Computational Notebook: A Three-Letter Record of Minibinder Replacements

Target: DUF4332 domain-containing protein, from Bacteria.

Target sequence: MKTAKIVLSTALVMSTFLTACSSPNLPTNSNGVVAEQKIANTENTEMSANEVAEINKLIASSNIKADNTFSVMSDLQGKDIQTDLLLQNPKAANRAKFWGLKTADKLLNAGTSPTKRWFLTRKLGGLFPSQAFKSDVLFWLTRADLLRIKGVSLDDSYLLAAVGVNNVAVLAASNNIISQASLLVDLGAVAFTTGRPMPSLSEIKSWTSEATRTANVLY

Starting binder, a 64-residue minibinder and the first reference: MSYWDDLSARVRLRRYRANLDEMAEEIAEAYPGMTPDERDAVLDAFEYAERLMDRFTREADRRR

Backbone model:
């Protein structure tokens, strides 16, 4: 009784509000105050020659070198997005450029597996990265992964990662009305508190549907 | 007060309400076909959303 009454009341309010409509999502390149913009204030402290040599030695002794025969973003959206737009860490962004990981597709390909992420984290954070930095790397990779989905903007990738959509497979598993309702509630809350554009229901439905047709690559 | 903070707090609340109302319309159409557990989950989500709306409204009012 009480719960059905709440649903009916919400539906009635909906019919009176449908006349005001266009709050567009910002373009894919967030050009406002709400996106993780490139922080161009300082050049990264360059890695020491010893640090670079130690990282290269660790990579050479591993078996990860052949992973790049597989394109993680070849025909999908978001591949040309600059890595520094994902990273809120200017030192990590400069290090990504040094290692040749300046676009989202290269960053994502470098971190698809736990083993690859172990090396990526050190490339971006040095030989002794903190646990907080390791979590940041995974958050940035999650955003890069979700950017492959048609219609997911930089702001949308932040919101999705922030509410625990950890990869494309999780987004695909959300392709049902119950999960979409939960996403709408949670994404709206994060969008409100962070000042980002709120995703629409139609966008969420489109994203979850597109995700079911997109290979999951972030493990 | 930044451009986004002032203008958007009240606009964002209206947007959030409109998004929830749109979802409620779709839920109302799907509701007869839901299991009891699915019905409980979606109604709990809307109850949670109403608590969030109340909190955000109080937050927006404090910023005046």
């Amino acid at each position: 009784m009480k719960t059905a009454k709440i649903v009916l009341s919400t539906a009635l309010v909906m019919s009176t509000f449908l006349t005001a409509c266009s709050s567009p999502n910002l373009p894919t390149n967030s050009n406002g105050v709400v996106a993780e913009q490139k922080i161009a204030n300082t050049e990264n402290t360059e890695m020491s020659a010893n640090e670079v040599a130690e990282i290269n030695k660790l990579i050479a002794s591993s078996n990860i070198k052949a992973d790049n025969t597989f394109s993680v973003m070849s025909d999908l959206q978001g591949k040309d997005i600059q890595t520094d737009l994902l990273l809120q860490n200017p030192k990590a962004a400069n290090r990504a450029k040094f290692w040749g990981l300046k676009t989202a597709d290269k960053l994502l390909n470098a971190g698809t597996s736990p083993t690859k992420r172990w090396f990526l984290t050190r490339k971006l954070g040095g030989l002794f990265p903190s646990q907080a930095f390791k979590s940041d790397v995974l958050f940035w990779l999650t955003r890069a992964d979700l950017l492959r989905i048609k219609g997911v903007s930089l702001d949308d990738s932040y919101l999705l990662a922030a509410v625990g959509v950890n990869n494309v497979a999780v987004l695909a598993a959300s392709n049902n009305i119950i999960s979409q309702a939960s996403l709408l509630v949670d994404l709206g809350a994060v969008a409100f508190t962070t000042g980002r554009p709120m995703p629409s229901l139609s966008e969420i439905k489109s994203w979850t549907s597109e995700a079911t047709r997109t290979a999951n690559v972030l493990y | 007060m930044s451009y986004w903070d002032d203008l958007s707090a009240r606009v964002r609340l209206r947007r959030y309400r409109a998004n929830l109302d749109e979802m409620a319309e779709e839920i109302a159409e799907a509701y007869p076909g839901m299991t009891p557990d699915e019905r409980d989950a979606v109604l709990d989500a809307f109850e949670y959303a109403e608590r969030l709306m109340d909190r955000f409204t109080r937050e927006a009012d404090r910023r005046r």

Everything reported here, structure and effect alike, is computed: the complexes are predicted models judged at their binding interface, and nothing has been measured.

1. Note: p.Asn19Ala is expected to weaken the complex with the target. Position 19 lies in the binder's first helix. In the reference, Asn19 rests against the target's Leu184, and its side chain hydrogen-bonds to the backbone of the target's Pro199. Ala19 still touches Leu184 and gains Met198, but the hydrogen bond is gone. The pose also shifts, and the binder's Arg15 loses its contact with Met198. The likely reason is polarity: alanine has no polar side-chain group with which to replace that bond. The starting design remains the reference.

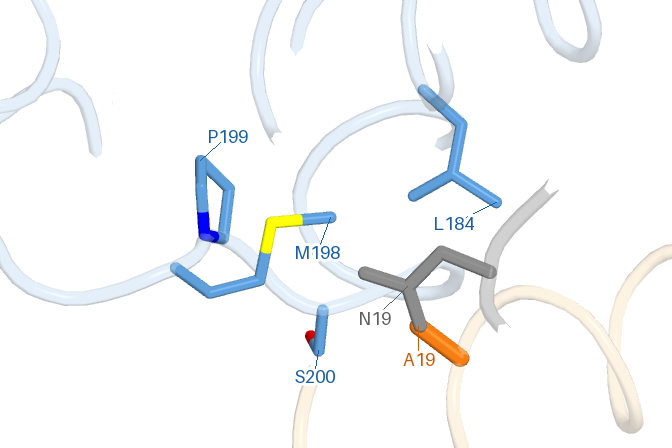
Close-up of p.Asn19Ala near the target's Leu184, Met198, Pro199 and Ser200, with the old side chain in gray, the new one in orange and the target's residues in blue. In every panel, a dashed line is a polar contact in that particular model; only those that persist from model to model count as bonds in the text.

2. The binder is altered by p.Arg15Glu, p.Glu22Lys and p.Val42Arg together. Its predicted grip on the target is thereby greatly loosened. In the reference, Arg15 and Glu22, both in the first helix, lie against the target's Met198 and Leu201, while Val42 in the second helix only grazes Ile178 and Ala181. The candidate's binding pose is too uncertain for its new contacts to be read. Two of the replacements reverse a charge and the third puts a charge beside nonpolar residues, which may be poorly tolerated, but the three arrive together and the blame cannot be divided. The reference stands.

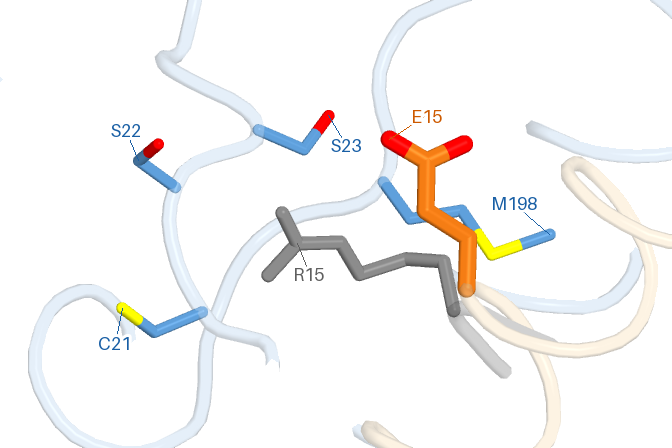
Close-up of p.Arg15Glu, with the candidate laid onto the reference's pose, near the target's Met198, Cys21, Ser22 and Ser23.

3. As a variant of the running best, p.Tyr48Lys is predicted to be a stronger binder of the target. Position 48 is in the second helix, where Tyr48 sits against the target's Val185. Lys48 keeps that contact and adds a salt bridge with the target's Asp186. The pose shifts as well: the binder's Leu52 now reaches Ala189, while Met23 gives up Gln180 and Leu201. A plausible reason for the gain is charge, since a positive lysine suits a negative aspartate and tyrosine offers no such pairing. This candidate becomes the reference.

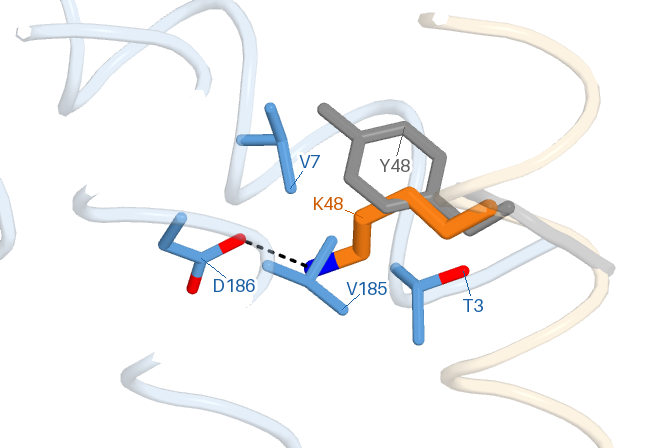
Close-up of p.Tyr48Lys, with the old binder laid onto the new pose, near the target's Val185, Asp186, Thr3 and Val7.

4. Taken alone, the p.Phe56Ile variant is predicted to bind the target far less tightly than the running best. Phe56, in the second helix, lies against three target residues: Ala189, Phe192 and Thr193. Ile56 keeps only Phe192. In the shifted pose the binder's Met23 picks up Ile177, Gln180 and Leu201, whereas Arg15 loses Met198, so the new contacts elsewhere do not make up for the change. Isoleucine is nonpolar too, but it is smaller and lacks an aromatic ring, which probably leaves this patch less well covered. The reference keeps Phe56.

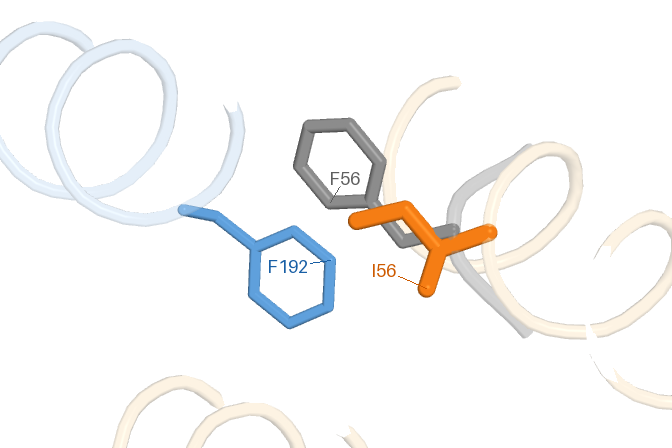
Close-up of p.Phe56Ile, with the old binder laid onto the new pose, near the target's Phe192.

5. Note: p.Lys48Val is expected to weaken the complex with the target severely. This returns to position 48, where the reference's Lys48 touches Val185 and forms its salt bridge with Asp186. Val48 still meets Val185, a seemingly natural match of two nonpolar side chains, but the salt bridge disappears and the pose moves. The inference is that valine, short and uncharged, cannot supply what lysine gives next to Asp186. Lys48 stays in the reference.

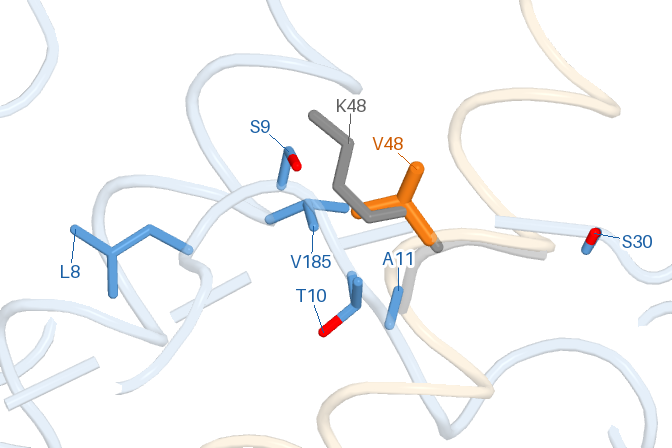
Close-up of p.Lys48Val, with the old binder laid onto the new pose, near the target's Val185, Leu8, Ser9, Thr10, Ala11 and Ser30.

6. The binder is altered by p.Ala9Thr. Its predicted grip on the target is thereby kept about as it was. Position 9 is near the start of the first helix, and Ala9 has only a marginal contact with the target's Phe192. Thr9 makes that contact properly, and the pose shifts a little way with it. Threonine is only slightly larger than alanine, so the extra contact may simply be too small to matter. The reference is unchanged and still carries Ala9.

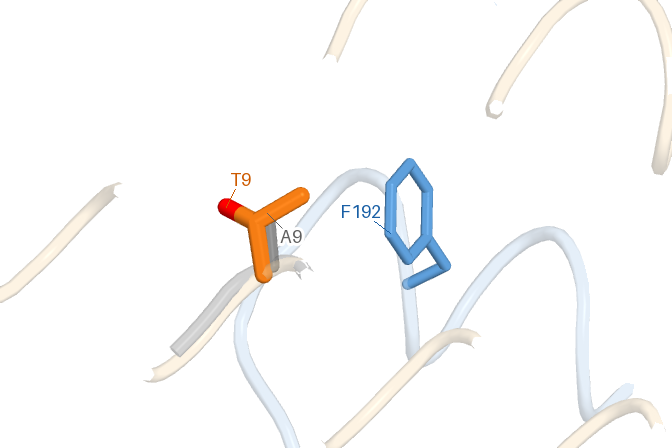
Close-up of p.Ala9Thr, with the old binder laid onto the new pose, near the target's Phe192.

7. As a variant of the running best, the combination p.Tyr16Lys, p.Glu26Asp and p.Glu38Asp is predicted to be a far weaker binder of the target. In the reference, Tyr16 hydrogen-bonds through its side chain to the backbone of Val185 and lies against Val185, Gly188 and Met198. Glu26 touches Leu201 and forms a salt bridge with the target's Lys205, and Glu38 rests on Ile178. None of the new contacts can be read with confidence. Losing the aromatic ring of Tyr16 is the most drastic chemical change, since the other two replacements keep their negative charge, but the trial cannot isolate its share. The reference stands.

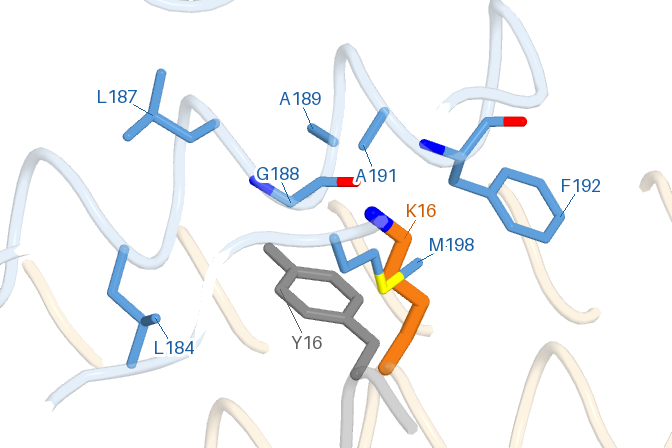
Close-up of p.Tyr16Lys, with the candidate laid onto the reference's pose, near the target's Gly188, Met198, Leu184, Leu187, Ala189, Ala191 and Phe192.

8. Taken alone, the p.Lys48Met variant is predicted to bind the target much less tightly than the running best. Lys48 again starts with its contact to Val185 and its salt bridge to Asp186. Met48 has only a faint touch on Val185 and Thr10, and the pose shifts. Methionine is a long side chain like lysine, but it carries no charge. Length alone therefore seems insufficient here, which agrees with the reading that the charge matters. The reference keeps Lys48.

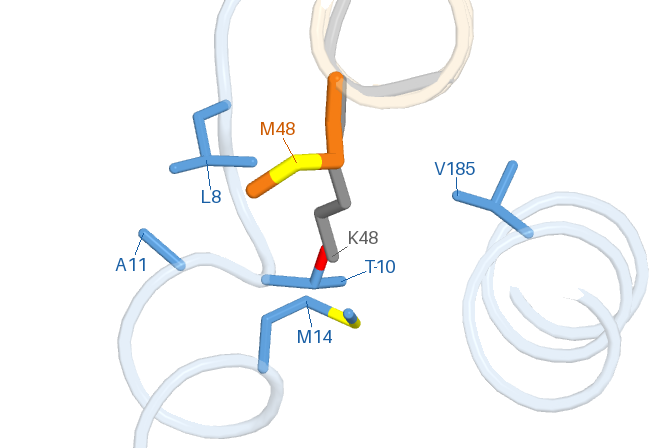
Close-up of p.Lys48Met, with the old binder laid onto the new pose, near the target's Val185, Thr10, Leu8, Ala11 and Met14.

9. Note: p.Ala49Lys is expected to weaken the complex with the target severely. Position 49 is the next residue along the second helix, and Ala49 sits directly against the target's Val185. With lysine there, the model no longer settles on a trustworthy pose, so no replacement contact can be described. A likely reason is size together with charge: a long, positive side chain takes the place of a small one that fits against a nonpolar residue. A lysine that helps at position 48 is thus no guide to its neighbor. Ala49 remains.

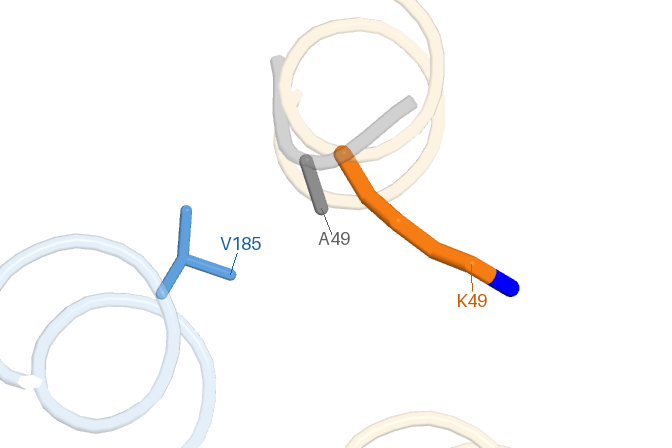
Close-up of p.Ala49Lys, with the candidate laid onto the reference's pose, near the target's Val185.

10. The binder is altered by p.Ala9Lys. Its predicted grip on the target is thereby tightened. Ala9 barely meets Phe192, while Lys9 lies against it. The pose shifts, and the binder's Phe56 loses its contact with Thr193. Thr9 also gained Phe192 without any benefit, so the contact alone does not explain the result. Lysine's longer chain may cover more of the aromatic ring, though the listed contacts do not prove it. This candidate becomes the reference, now with Lys9 and Lys48.

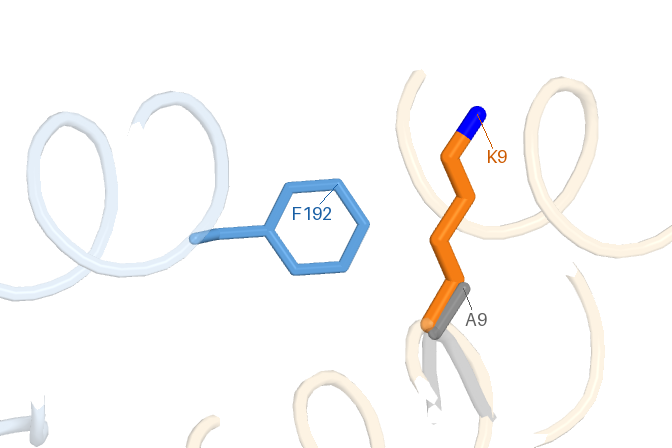
Close-up of p.Ala9Lys, with the old binder laid onto the new pose, near the target's Phe192.

11. As a variant of the running best, p.Glu38Ala is predicted to be a weaker binder of the target. Glu38, at the start of the second helix's contacts, rests on the target's Ile178. Ala38 does too, and the shifted pose even lets the binder's Glu26 touch Ile177. The contacts therefore do not account for the loss. Alanine is smaller and has no charge, and either difference could contribute. Glu38 stays in the reference.

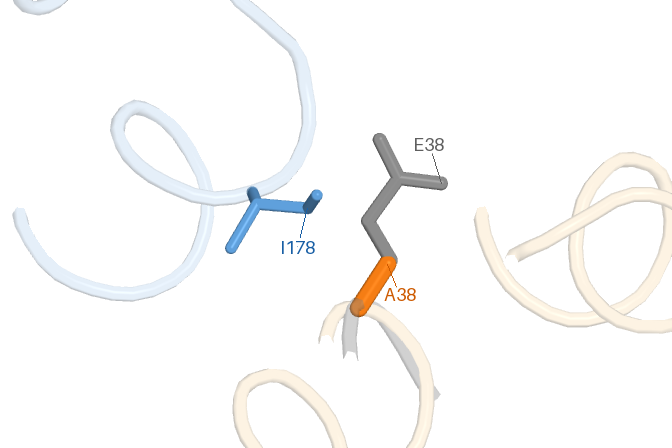
Close-up of p.Glu38Ala near the target's Ile178.

12. Taken alone, the p.Glu38Val variant is predicted to bind the target far less tightly than the running best. Val38 keeps the contact with Ile178, just as Glu38 and Ala38 do. Elsewhere, in a shifted pose, the binder's Glu26 loses Leu201. Two nonpolar side chains would ordinarily pair well, so the size of the drop is not explained by the contact at this position. Together with the alanine result, it suggests that the charged glutamate is worth keeping. The reference does so.

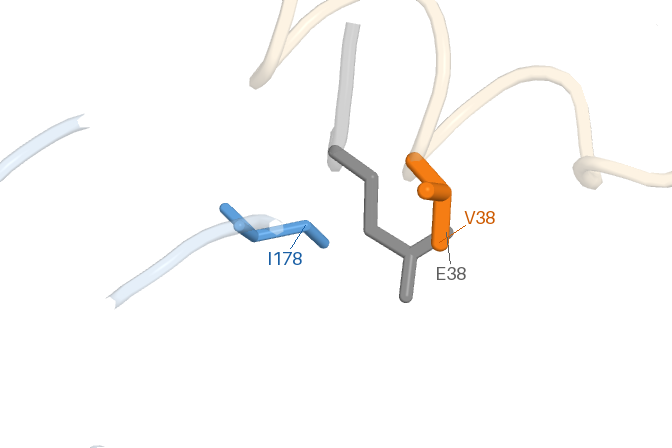
Close-up of p.Glu38Val near the target's Ile178.

13. Note: p.Glu22Pro, p.Ile27Lys and p.Ala45Met, introduced together, are expected to weaken the complex with the target severely. In the reference, Glu22 touches Leu201 and Ile27 touches Ile177, both from the first helix, while Ala45 in the second helix only skims Val185. The candidate yields no dependable pose. Proline commonly disrupts a helix, and lysine places a charge where a nonpolar side chain had met Ile177, so either is a reasonable suspect. The part played by Met45 cannot be told. The reference stands.

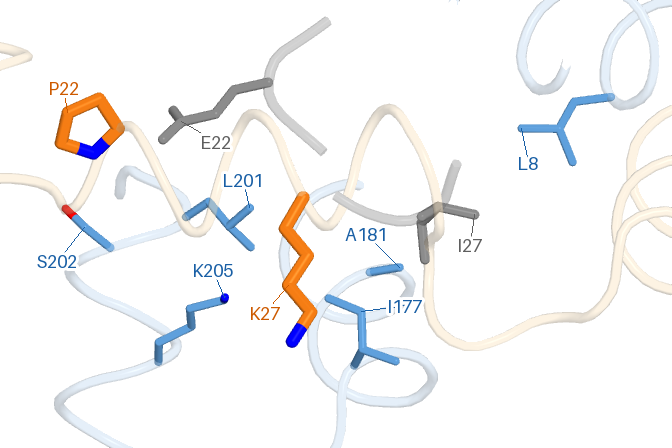
Close-up of p.Glu22Pro and p.Ile27Lys, with the candidate laid onto the reference's pose, near the target's Ile177, Leu201, Leu8, Ala181, Ser202 and Lys205.

14. The binder is altered by p.Asp54Arg. Its predicted grip on the target is thereby kept about as it was. Asp54 is in the second helix but has no steady contact with the target, and Arg54 has none either. The pose shifts without a clear consequence. Even a full reversal of charge seems to count for little at a position that does not meet the target. The reference keeps Asp54.

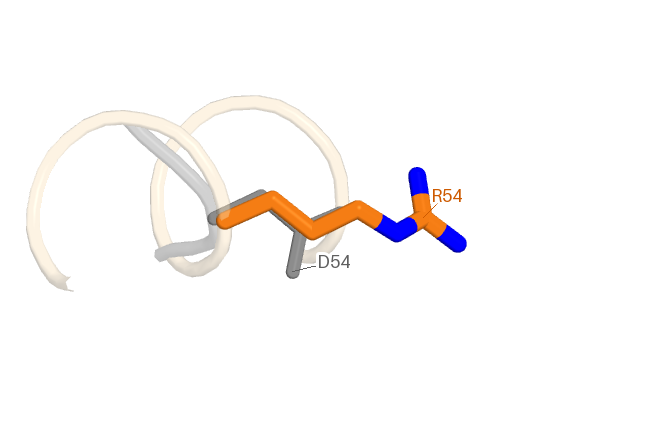
Close-up of p.Asp54Arg, with the old binder laid onto the new pose and no target residue close enough to be drawn.

15. As a variant of the running best, p.Leu52Phe is predicted to be a weaker binder of the target. Leu52, in the second helix, touches Ala189. Phe52 touches Ala189, Phe192 and Thr193, which looks like a gain at this position. But the pose shifts, the binder's Arg12 loses Gly195, and its Phe56 loses Ala189. The bulkier ring probably takes up room that its neighbors were using, so local contacts rise while the arrangement around them suffers. Leu52 remains in the reference.

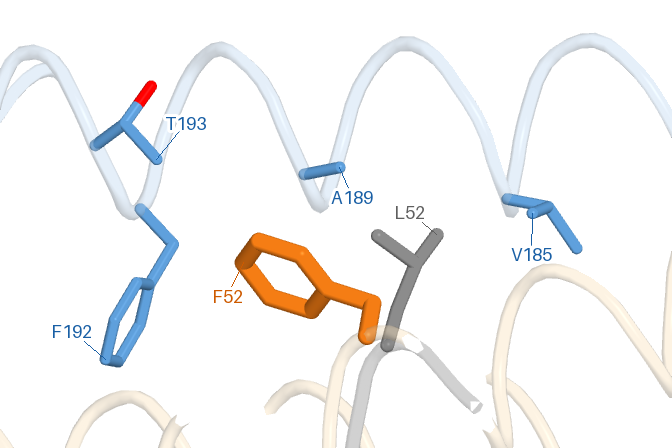
Close-up of p.Leu52Phe near the target's Ala189, Phe192, Thr193 and Val185.

16. Taken together, p.Ala45Leu, p.Phe46Met and p.Arg55Asp are predicted to bind the target more tightly than the running best. All three positions are in the second helix. Ala45 barely reaches Val185, whereas Leu45 lies against Ala181, Ser182 and Val185. Positions 46 and 55 have no steady target contact before or after. In the shifted pose the binder's Arg12 gains Met198 and Ile27 loses Ile177. Leucine's larger nonpolar side chain is the visible source of new contact, but no variant separates the three, so the credit stays shared. This candidate becomes the reference.

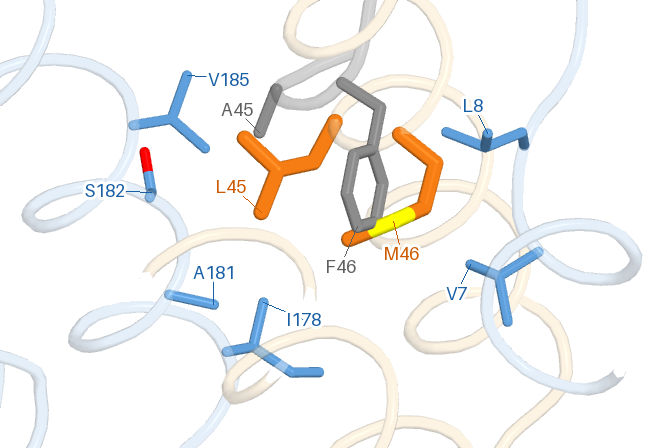
Close-up of p.Ala45Leu and p.Phe46Met near the target's Ala181, Ser182, Val185, Val7, Leu8 and Ile178.

17. Note: p.Arg15Ile, p.Glu26Asp and p.Phe56Val, made together, are expected to weaken the complex with the target severely. The reference has Arg15 on Met198, Glu26 on Leu201 with its salt bridge to Lys205, and Phe56 on Ala189, Phe192 and Thr193. The candidate's pose cannot be trusted, so its contacts go unread. Valine, like the isoleucine tried before it, is smaller than phenylalanine and has no ring, which may be part of the cause. The other two replacements could also contribute. The reference is retained.

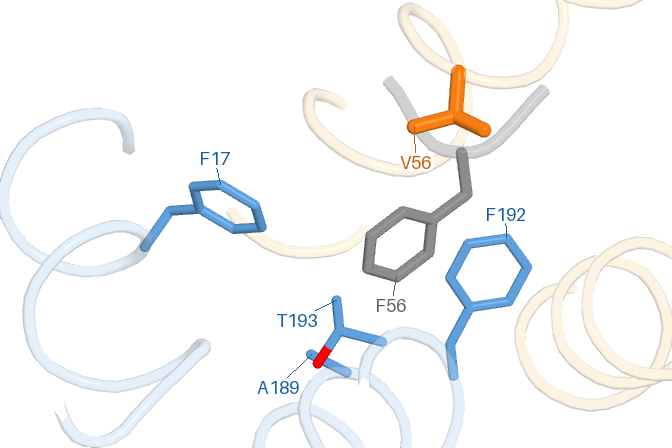
Close-up of p.Phe56Val, with the candidate laid onto the reference's pose, near the target's Ala189, Phe192, Thr193 and Phe17.

The final reference, and the best design overall, is the candidate from paragraph 16. It differs from the starting binder by p.Ala9Lys, p.Tyr48Lys, p.Ala45Leu, p.Phe46Met and p.Arg55Asp, and is predicted to be a far stronger binder than that start.

Final binder sequence: MSYWDDLSKRVRLRRYRANLDEMAEEIAEAYPGMTPDERDAVLDLMEKAERLMDDFTREADRRR

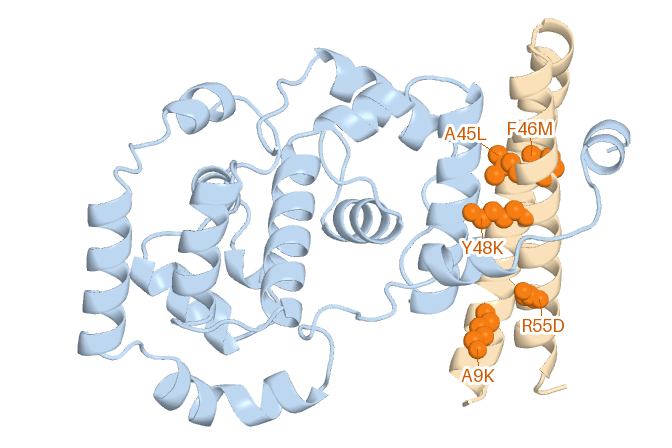
The whole final complex, with the target in pale blue, the binder in pale orange and the side chains that differ from the start as orange spheres.

What this target wants from a binder, as far as the predictions go, is two helices that combine nonpolar contact with a few well-placed polar groups. In the second helix, they favor lysine at position 48, beside the target's Asp186; tyrosine, valine and methionine all do worse there. Phe56 should stay large and aromatic against Ala189, Phe192 and Thr193: isoleucine alone is costly, and valine fails in company. Position 49 favors a small residue against Val185, and position 52 favors leucine over phenylalanine. Glu38 is better than alanine or valine, for reasons the contacts leave open. Leucine at position 45 looks promising but was tested only alongside other changes.

In the first helix, the predictions favor Asn19 for its hydrogen bond to Pro199, and lysine over alanine or threonine at position 9, near Phe192. Tyr16, with its hydrogen bond to Val185, and Glu26, with its salt bridge to Lys205, appear worth keeping, as do Arg15, Glu22 and Ile27, although these were changed only in groups. The things to avoid are uncharged side chains facing Asp186, a long charged one at position 49, and extra bulk that displaces its neighbors. More contact at one position does not guarantee a better complex.